Side-chain choices for a minibinder against a Marinomonas thioesterase

This site on a Marinomonas thioesterase poses a mixed chemical problem. Hydrophobic side chains lie among charged residues and loops with exposed backbone groups, so a binder must cover the oily surface without stranding polar atoms away from water. The binder here is a helical minibinder of 69 residues.

Target sequence: MRTKITQKHRLFCLPSAGSSASMYRHWDEKLTEVQVTPIEYPGRGARFSAPYAKSIKSLAQEVANTIIREMTNEETPNFSLFGHSLGALVSWEVCLELDRKQYSLPQSLWVSARKAPHFKPSAERRSDLSDKDLLSLLNNMGGTPAELLAAPEFQALMLPIVRADFKLHDNYLYDREHNGTPRLAIPIIALGGKADEQVPYDTLREWQQYTTTGFEQFEFSGGHFYLQEPDFLDWLQGKLPLLNN

Starting binder sequence: ITAAQRQLYRELAELLRRHGLGQLADAALSIGRDADDGAPDERGREQYEQLLKLGERYDPELIAEFRRR

Here is the predicted structure of the unmutated complex.
Amino acid sequence: MRTKITQKHRLFCLPSAGSSASMYRHWDEKLTEVQVTPIEYPGRGARFSAPYAKSIKSLAQEVANTIIREMTNEETPNFSLFGHSLGALVSWEVCLELDRKQYSLPQSLWVSARKAPHFKPSAERRSDLSDKDLLSLLNNMGGTPAELLAAPEFQALMLPIVRADFKLHDNYLYDREHNGTPRLAIPIIALGGKADEQVPYDTLREWQQYTTTGFEQFEFSGGHFYLQEPDFLDWLQGKLPLLNN
Amino acid sequence: ITAAQRQLYRELAELLRRHGLGQLADAALSIGRDADDGAPDERGREQYEQLLKLGERYDPELIAEFRRR
Repeated sequence: MRTKITQKHRLFCLPSAGSSASMYRHWDEKLTEVQVTPIEYPGRGARFSAPYAKSIKSLAQEVANTIIREMTNEETPNFSLFGHSLGALVSWEVCLELDRKQYSLPQSLWVSARKAPHFKPSAERRSDLSDKDLLSLLNNMGGTPAELLAAPEFQALMLPIVRADFKLHDNYLYDREHNGTPRLAIPIIALGGKADEQVPYDTLREWQQYTTTGFEQFEFSGGHFYLQEPDFLDWLQGKLPLLNN
Repeated sequence: ITAAQRQLYRELAELLRRHGLGQLADAALSIGRDADDGAPDERGREQYEQLLKLGERYDPELIAEFRRR
């Protein structure tokens, strides 16, 4: 029998479209109450050479398998999920996959800056935008300096990744929204920026329909990338001791 | 690849990370690991070239060293 390791609560963090695990790289320095485990999607960052994911569901299956492997040495898996934007949607599908596998569910699901799953993508498909229009969209969302977005080398490296992730989102059909709309016994915490016009407060609140146990919602100054502000991590650090019951 | 070449991949990653390009820094390290395995494909080579051109914006002398390989 292996010697038991201290069982600090694990926080698995899922990135937004076009982002990577590096989106969360300083979180472990600030969030001392949890073990931060950023998820790397295929086709970027440390997995740059891997083929892109084919669908949200297949990506969620891969992430669920990663979580199960990461938690193999735990007698009682003790973890939560945090997902931003696309990552919130992937995190929800991970919860459904863990439930299907009859594995332990996360103690909480943190969904950031993404409408609830039953909100269909608009008729405008972001993955079909021209490079020019896609760059304009990225510039308007913030998070990347305009100078860098103008660099051809950056465009060559990043636009394929961004387009592949928007394709995952654009193709996502919430086929279960009729009689089969799942609800899980996982507390959901929904987070957003007050200035994020893509995620109105009422659409974020709709995440409440997906839980049987509890729902909280919080808003912060800023837009779609509100979580880049130092005040967010200060707030989250204060909130996380509640996960270590 | 050699220990010296592995260090050059690390230096490129450090340069990119210092300038807020952490995702691409991780990509550089990933490409370096693939080269160690002896299986870089055409996509990996093209992307490595784009990483070098991007790094050149910040440290042309370091990139000149990379290109001598």

All structures and outcomes are computed rather than measured, with each effect judged by comparing predicted interfaces. Each candidate is made from the best design so far, called the reference, and ranked against it. Residues belong to the binder unless marked as the target's.

1. A27, in helix 2, rests against target F48. How does A27E compare with the starting design?

Result: It ranks about the same, so the start remains the reference. E27 keeps the F48 contact, while Q23 gains a contact with target S19 and a hydrogen bond to the backbone of target S20. The position seems to tolerate a longer, charged side chain without profiting from it.

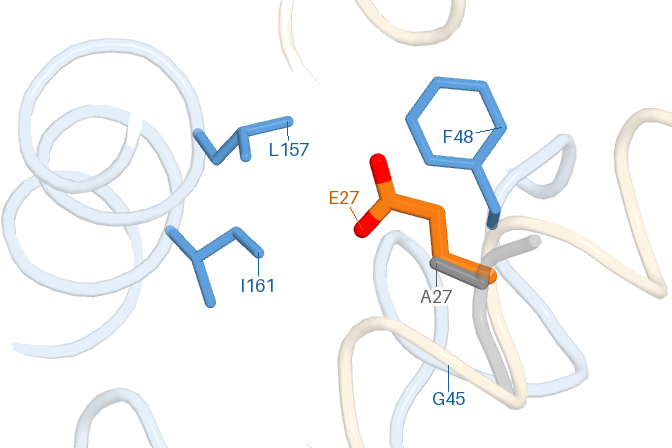
A27E beside target G45, F48, L157 and I161, with the old side chain gray, the new one orange and target residues blue. The close-ups each come from a single predicted structure, whose polar contacts are dashed; some don't hold up in repeat predictions, and the text doesn't count them.

2. P40 sits in a loop and makes no lasting contact with the target. What does P40M do?

Result: The candidate ranks higher and becomes the reference, carrying M40 forward. Methionine makes no lasting contact either, so the contacts do not explain the gain. Replacing a rigid proline may let the neighboring helices settle differently.

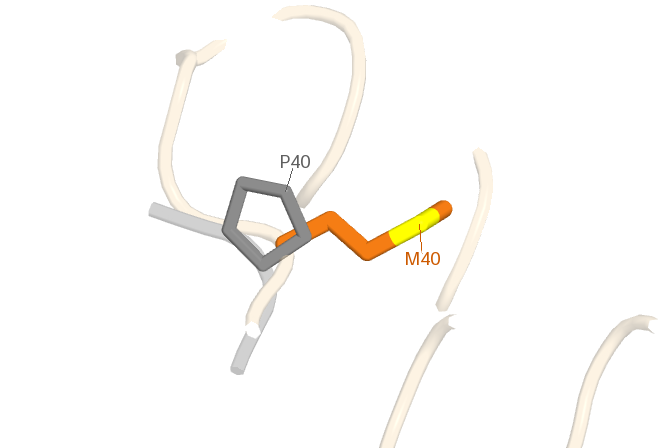
P40M, with no target residue near enough to be drawn.

3. D26, in helix 2, lies against target G45 and near the like charge of target E40. How does D26L fare?

Result: It ranks lower. L26 still touches G45, but R17 loses its contact with target R25. Any relief of charge repulsion is apparently outweighed, perhaps because leucine suits these polar surroundings poorly.

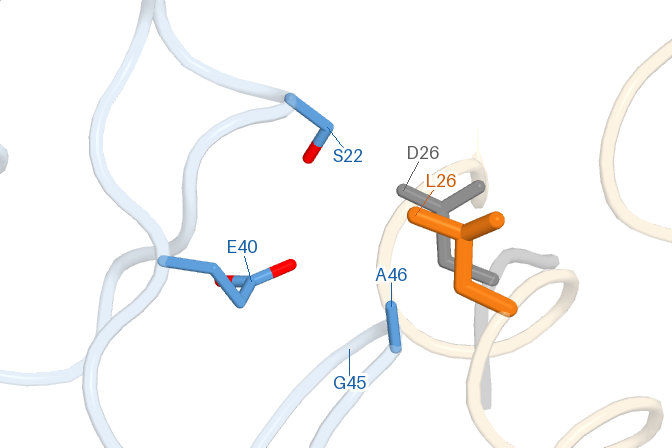
D26L with target S22, E40, G45 and A46.

4. I31, in helix 2, packs against target F48. What follows from I31K?

Result: This candidate ranks far lower, although K31 still touches F48 and adds a hydrogen bond to target S49. A flexible, charged side chain is probably a poor replacement for compact hydrophobic cover on the aromatic ring.

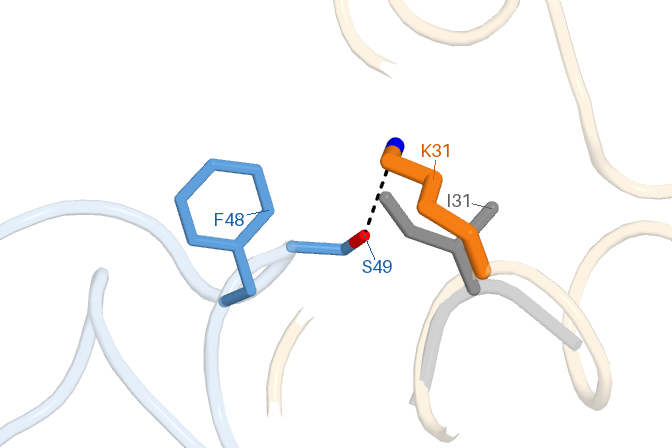
I31K with target F48 and S49.

5. R33 in helix 2 only grazes target A46, and K53 in helix 3 leans on target E153. What happens with R33K and K53R together?

Result: The ranking is essentially unchanged, and neither substitution is kept. K33 has no stable target contact, while R53 stays against E153. Both exchanges preserve positive charge, which may be why the pair matters little.

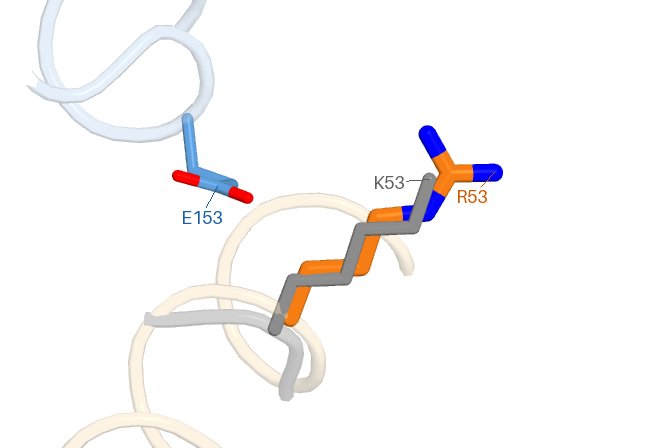
K53R with target E153.

6. L21, in the loop before helix 2, contacts target L148 and F154. Where does L21I rank?

Result: Lower than the reference. I21 touches the same two residues, so the contacts alone give no explanation. Isoleucine branches closer to the backbone and may fit this loop or hydrophobic patch less comfortably.

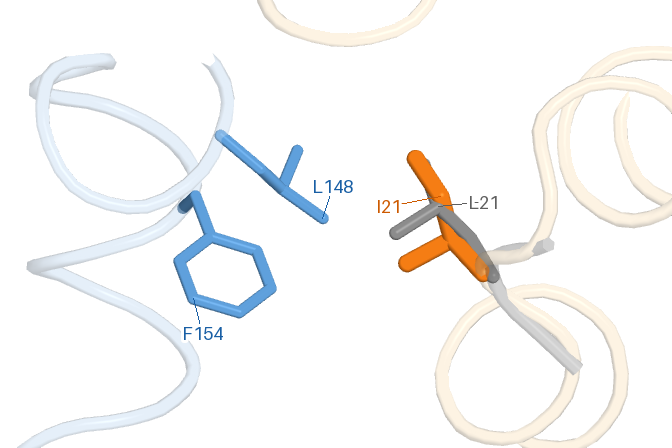
L21I with target L148 and F154.

7. I31 sits on target F48, while R43 in helix 3 brushes target F48 and Y52. What is the effect of I31W with R43T?

Result: The pair ranks lower. W31 remains on F48, T43 has no steady partner on the target, and L24 loses target F154. The bulky tryptophan may displace helix 2, but the loss of the arginine could also be responsible.

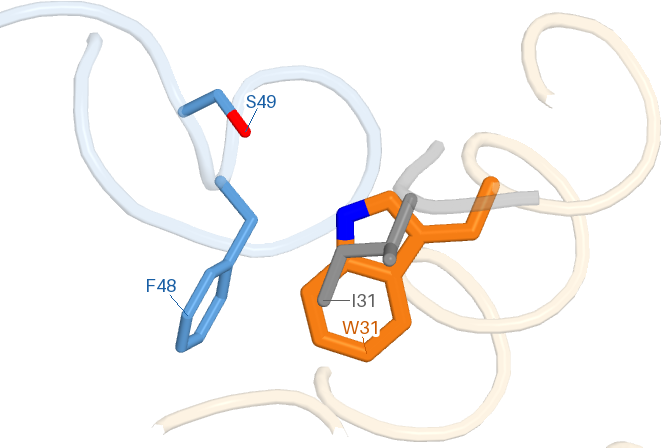
I31W with target F48 and S49.

8. In helix 3, Q47 touches target F48, and Q50 touches target A156 and L157. How do Q47V and Q50Y fare together?

Result: They rank lower, even though V47 adds target L157 and Y50 adds target E153 to the existing contacts. Valine's low helix propensity or tyrosine's bulk could be the cost, and this candidate cannot separate the two.

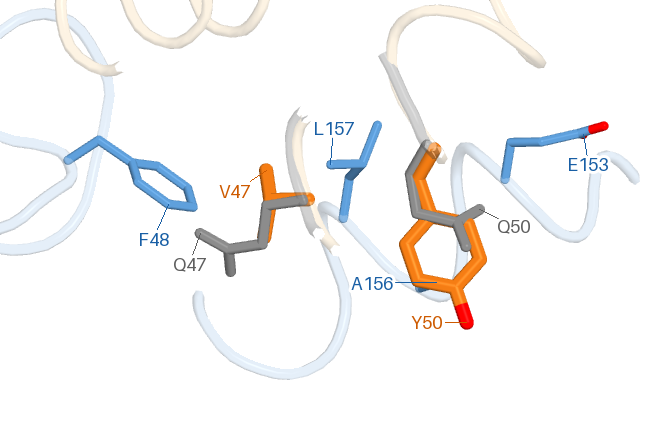
Q47V and Q50Y with target F48, E153, A156 and L157.

9. Q23, in helix 2, hydrogen-bonds to the backbone of target G18 and nestles against target S20, R44 and M158, while its own backbone bonds to target S22. What does Q23M change?

Result: The candidate ranks level with the reference, and Q23 stays. Methionine gives up the G18 bond, keeps the other contacts and adds target S19 and I161. The extra packing plausibly offsets the lost hydrogen bond.

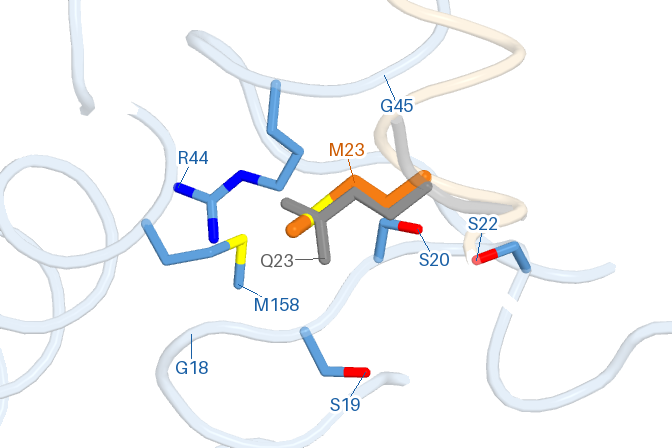
Q23M with target G18, S19, S20, S22, R44 and M158.

10. R17, in helix 1, lies against the similarly charged target R25, and L21 contacts target L148 and F154. What comes of combining R17D and L21F?

Result: The combination ranks lower. D17 and D26 both form salt bridges with target R25, and the G22 backbone hydrogen-bonds to it. However, F21 and L24 lose target F154, and L54 loses target E153. Disturbed packing may outweigh the new polar bonds, though neither substitution is tested alone.

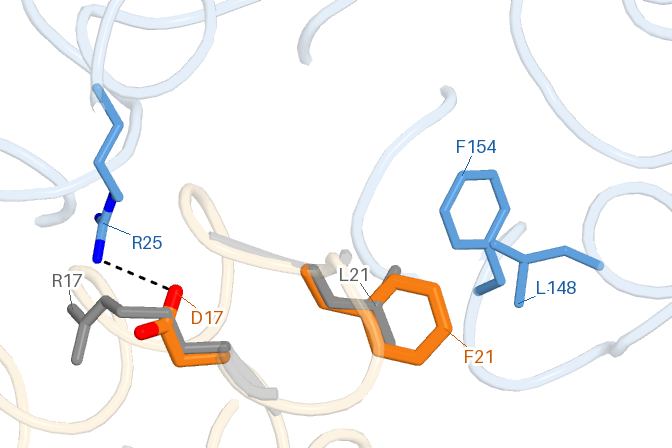
R17D and L21F with target R25, L148 and F154.

11. S30, in helix 2, touches target A46 and hydrogen-bonds to its backbone, while Q47 meets target F48. Where does S30M with Q47I place?

Result: It ranks lower. M30 touches A46 and F48 without the hydrogen bond, and I47 reaches target F48 and L157. D34 also loses its bond to target S49, and L24 parts from target F154. The lost polar bonds may be to blame, as may a β-branched residue at position 47, a feature shared with candidate 8.

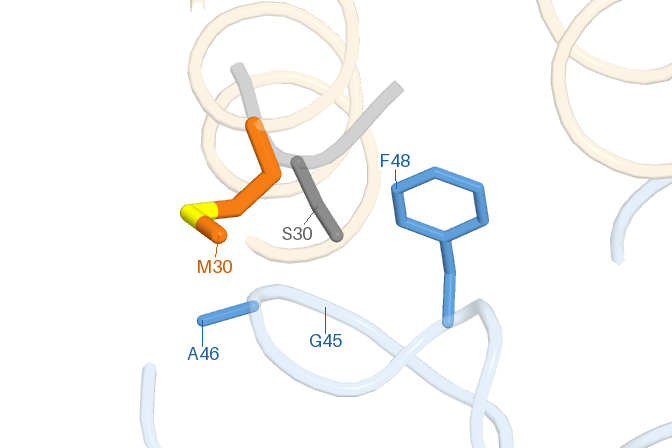
S30M with target G45, A46 and F48.

12. The Q23 side chain bonds to the backbone of target G18 and contacts target S20, R44 and M158. How does Q23L compare?

Result: Leucine ranks lower. Like methionine, it gains target S19 and loses the G18 bond, but it also loses R44 and makes no contact with target I161. A long, unbranched side chain seems to fit here better.

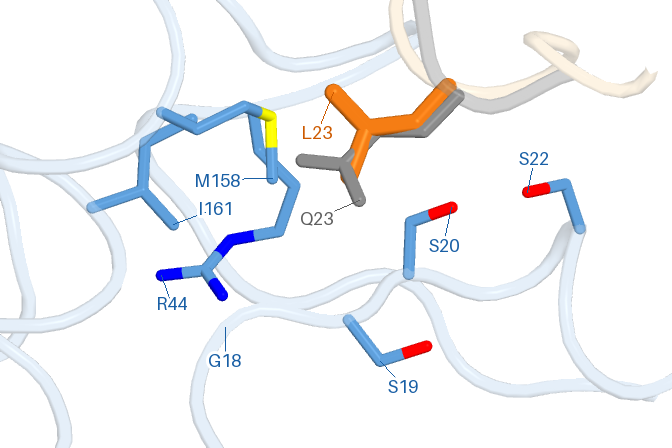
Q23L with target G18, S19, S20, S22, R44, M158 and I161.

13. R17 rests on target R25, bringing two positive charges together. What does R17M do?

Result: The rank hardly moves, and the reference is retained. M17 still packs against R25, which now forms a salt bridge with D26. A positive charge at position 17 therefore appears dispensable.

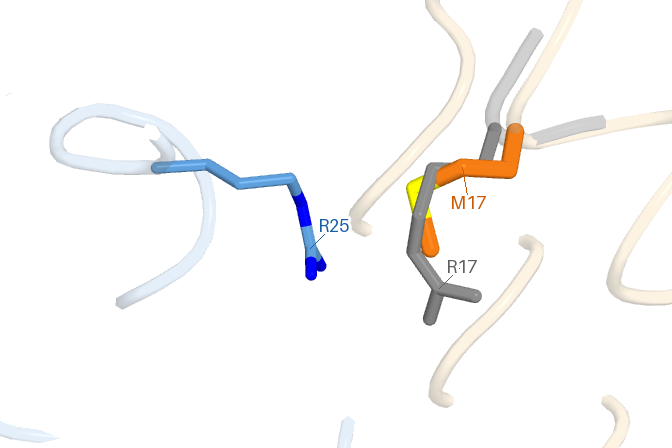
R17M with target R25.

14. D26 touches target G45, close to the acidic target E40. What is the outcome of D26N?

Result: The amide ranks lower. N26 keeps the G45 contact, and R17 again loses target R25. Since both neutral replacements fall behind, the negative charge may be useful, perhaps through attraction to R25.

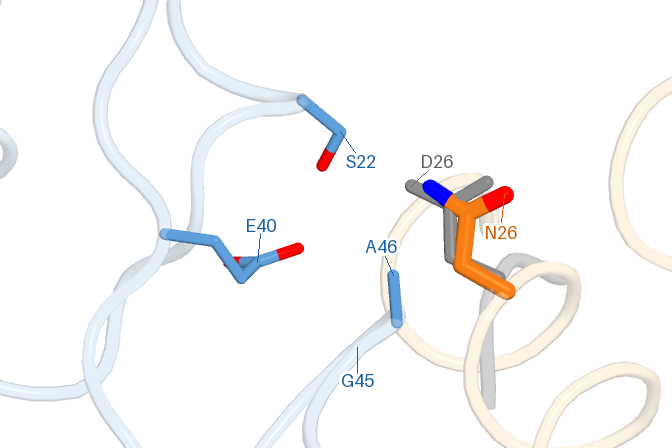
D26N with target S22, E40, G45 and A46.

15. L24, in helix 2, contacts target F154, L157 and M158, and D26 lies on target G45. How does L24W fare alongside D26N?

Result: The pair roughly ties with the reference and is not adopted. W24 adds target I161 and N26 adds target A46, while R17 loses target R25 and Q23 loses target M158. Because D26N alone ranks lower, tryptophan seems to compensate, possibly by covering more hydrophobic surface.

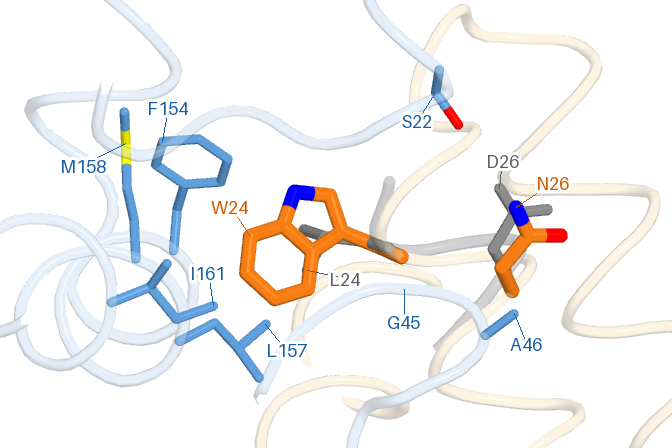
L24W and D26N with target G45, A46, F154, L157, M158 and I161.

16. R57, in helix 3, touches target A151 and forms a salt bridge with target E153. What follows from R57P?

Result: The candidate ranks lower. P57 makes no lasting target contact, and R17 separates from target R25. The missing salt bridge and proline's tendency to disrupt helices are both likely costs.

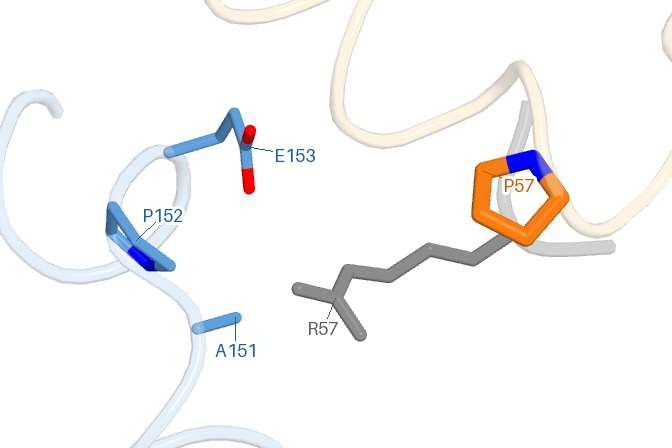
R57P with target A151, P152 and E153.

17. L54, in helix 3, lies against target E153. Where does L54F rank?

Result: Far lower. F54 keeps E153 and reaches target F154, but L24 loses both target F154 and M158. The larger ring probably intrudes on the space where L24 packs, so the new contact comes at a neighbor's expense.

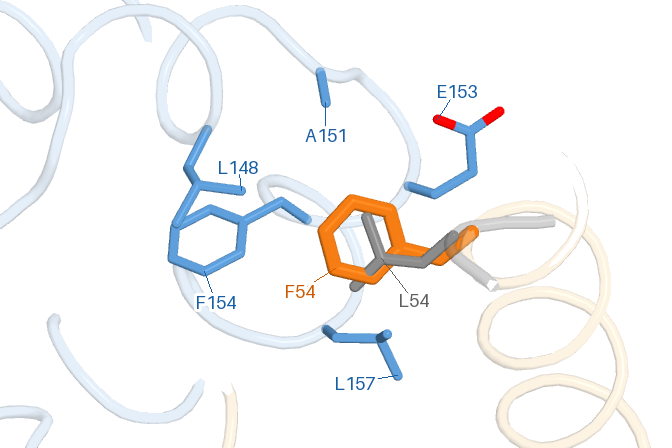
L54F with target L148, A151, E153, F154 and L157.

18. Q47 contacts target F48, and Q50 contacts target A156 and L157. What is the effect of Q47A with Q50L?

Result: This pair ranks higher and becomes the reference. A47 keeps F48, L50 adds target E153, and binder R43 gains a hydrogen bond to the backbone of target G43. Both new residues are nonpolar and favor helices, which may suit this surface, but neither can take the credit alone. Y50 touches the same residues in candidate 8, so fit seems to matter more than the mere presence of a contact.

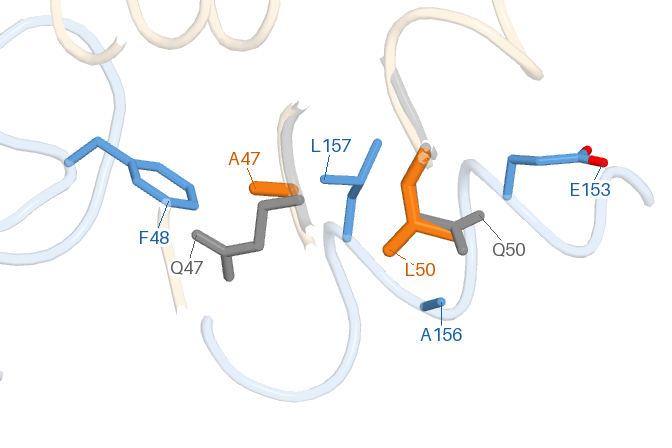
Q47A and Q50L with target F48, E153, A156 and L157.

The best design overall is candidate 18, which carries P40M, Q47A and Q50L. It ranks far higher than the start, and its interface is predicted with confidence.

Final binder sequence: ITAAQRQLYRELAELLRRHGLGQLADAALSIGRDADDGAMDERGREAYELLLKLGERYDPELIAEFRRR

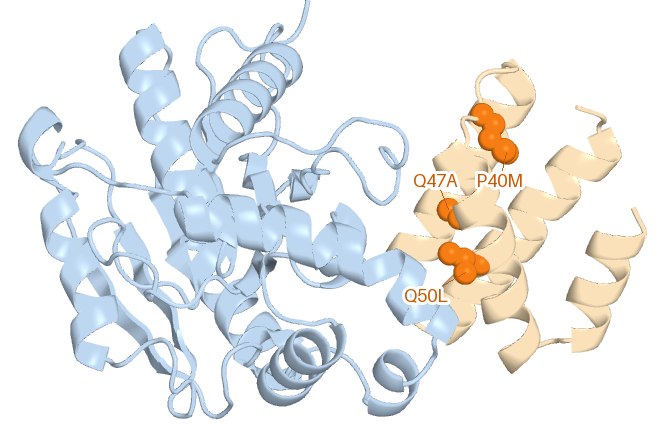
The final complex, with the target pale blue, the binder pale orange and the side chains that differ from the start as orange spheres.

The predictions favor a binder that covers two hydrophobic areas with well-fitted side chains. Binder L21, L24, L50 and L51 cover the patch formed by target L148, F154, L157 and M158, with L54 alongside on target E153. Leucine is preferred to the alternatives tried at 21 and 54, while 24 appears to have room for tryptophan. Binder A27, I31 and A47 surround target F48. Position 31 does best with a compact hydrophobic residue, and alanine at 47 is favored together with leucine at 50.

Around these areas, the modelled interface uses polar groups: Q23 bonds to the backbone of target G18, S30 to that of target A46, D34 to target S49, and R43 to target G43, F48 and Y52, while R57 pairs with target E153. Binder position 23 favors a long, unbranched side chain, and 26 favors aspartate despite the nearby target E40. Away from the contacts, methionine is preferred to proline at binder position 40.

The predictions argue against lysine at binder position 31 and phenylalanine at 54 most strongly, and also against proline at 57 or simply neutralizing 26. Every candidate that pulls L24 away from target F154 ranks lower, so any added contact should be weighed against the packing it displaces.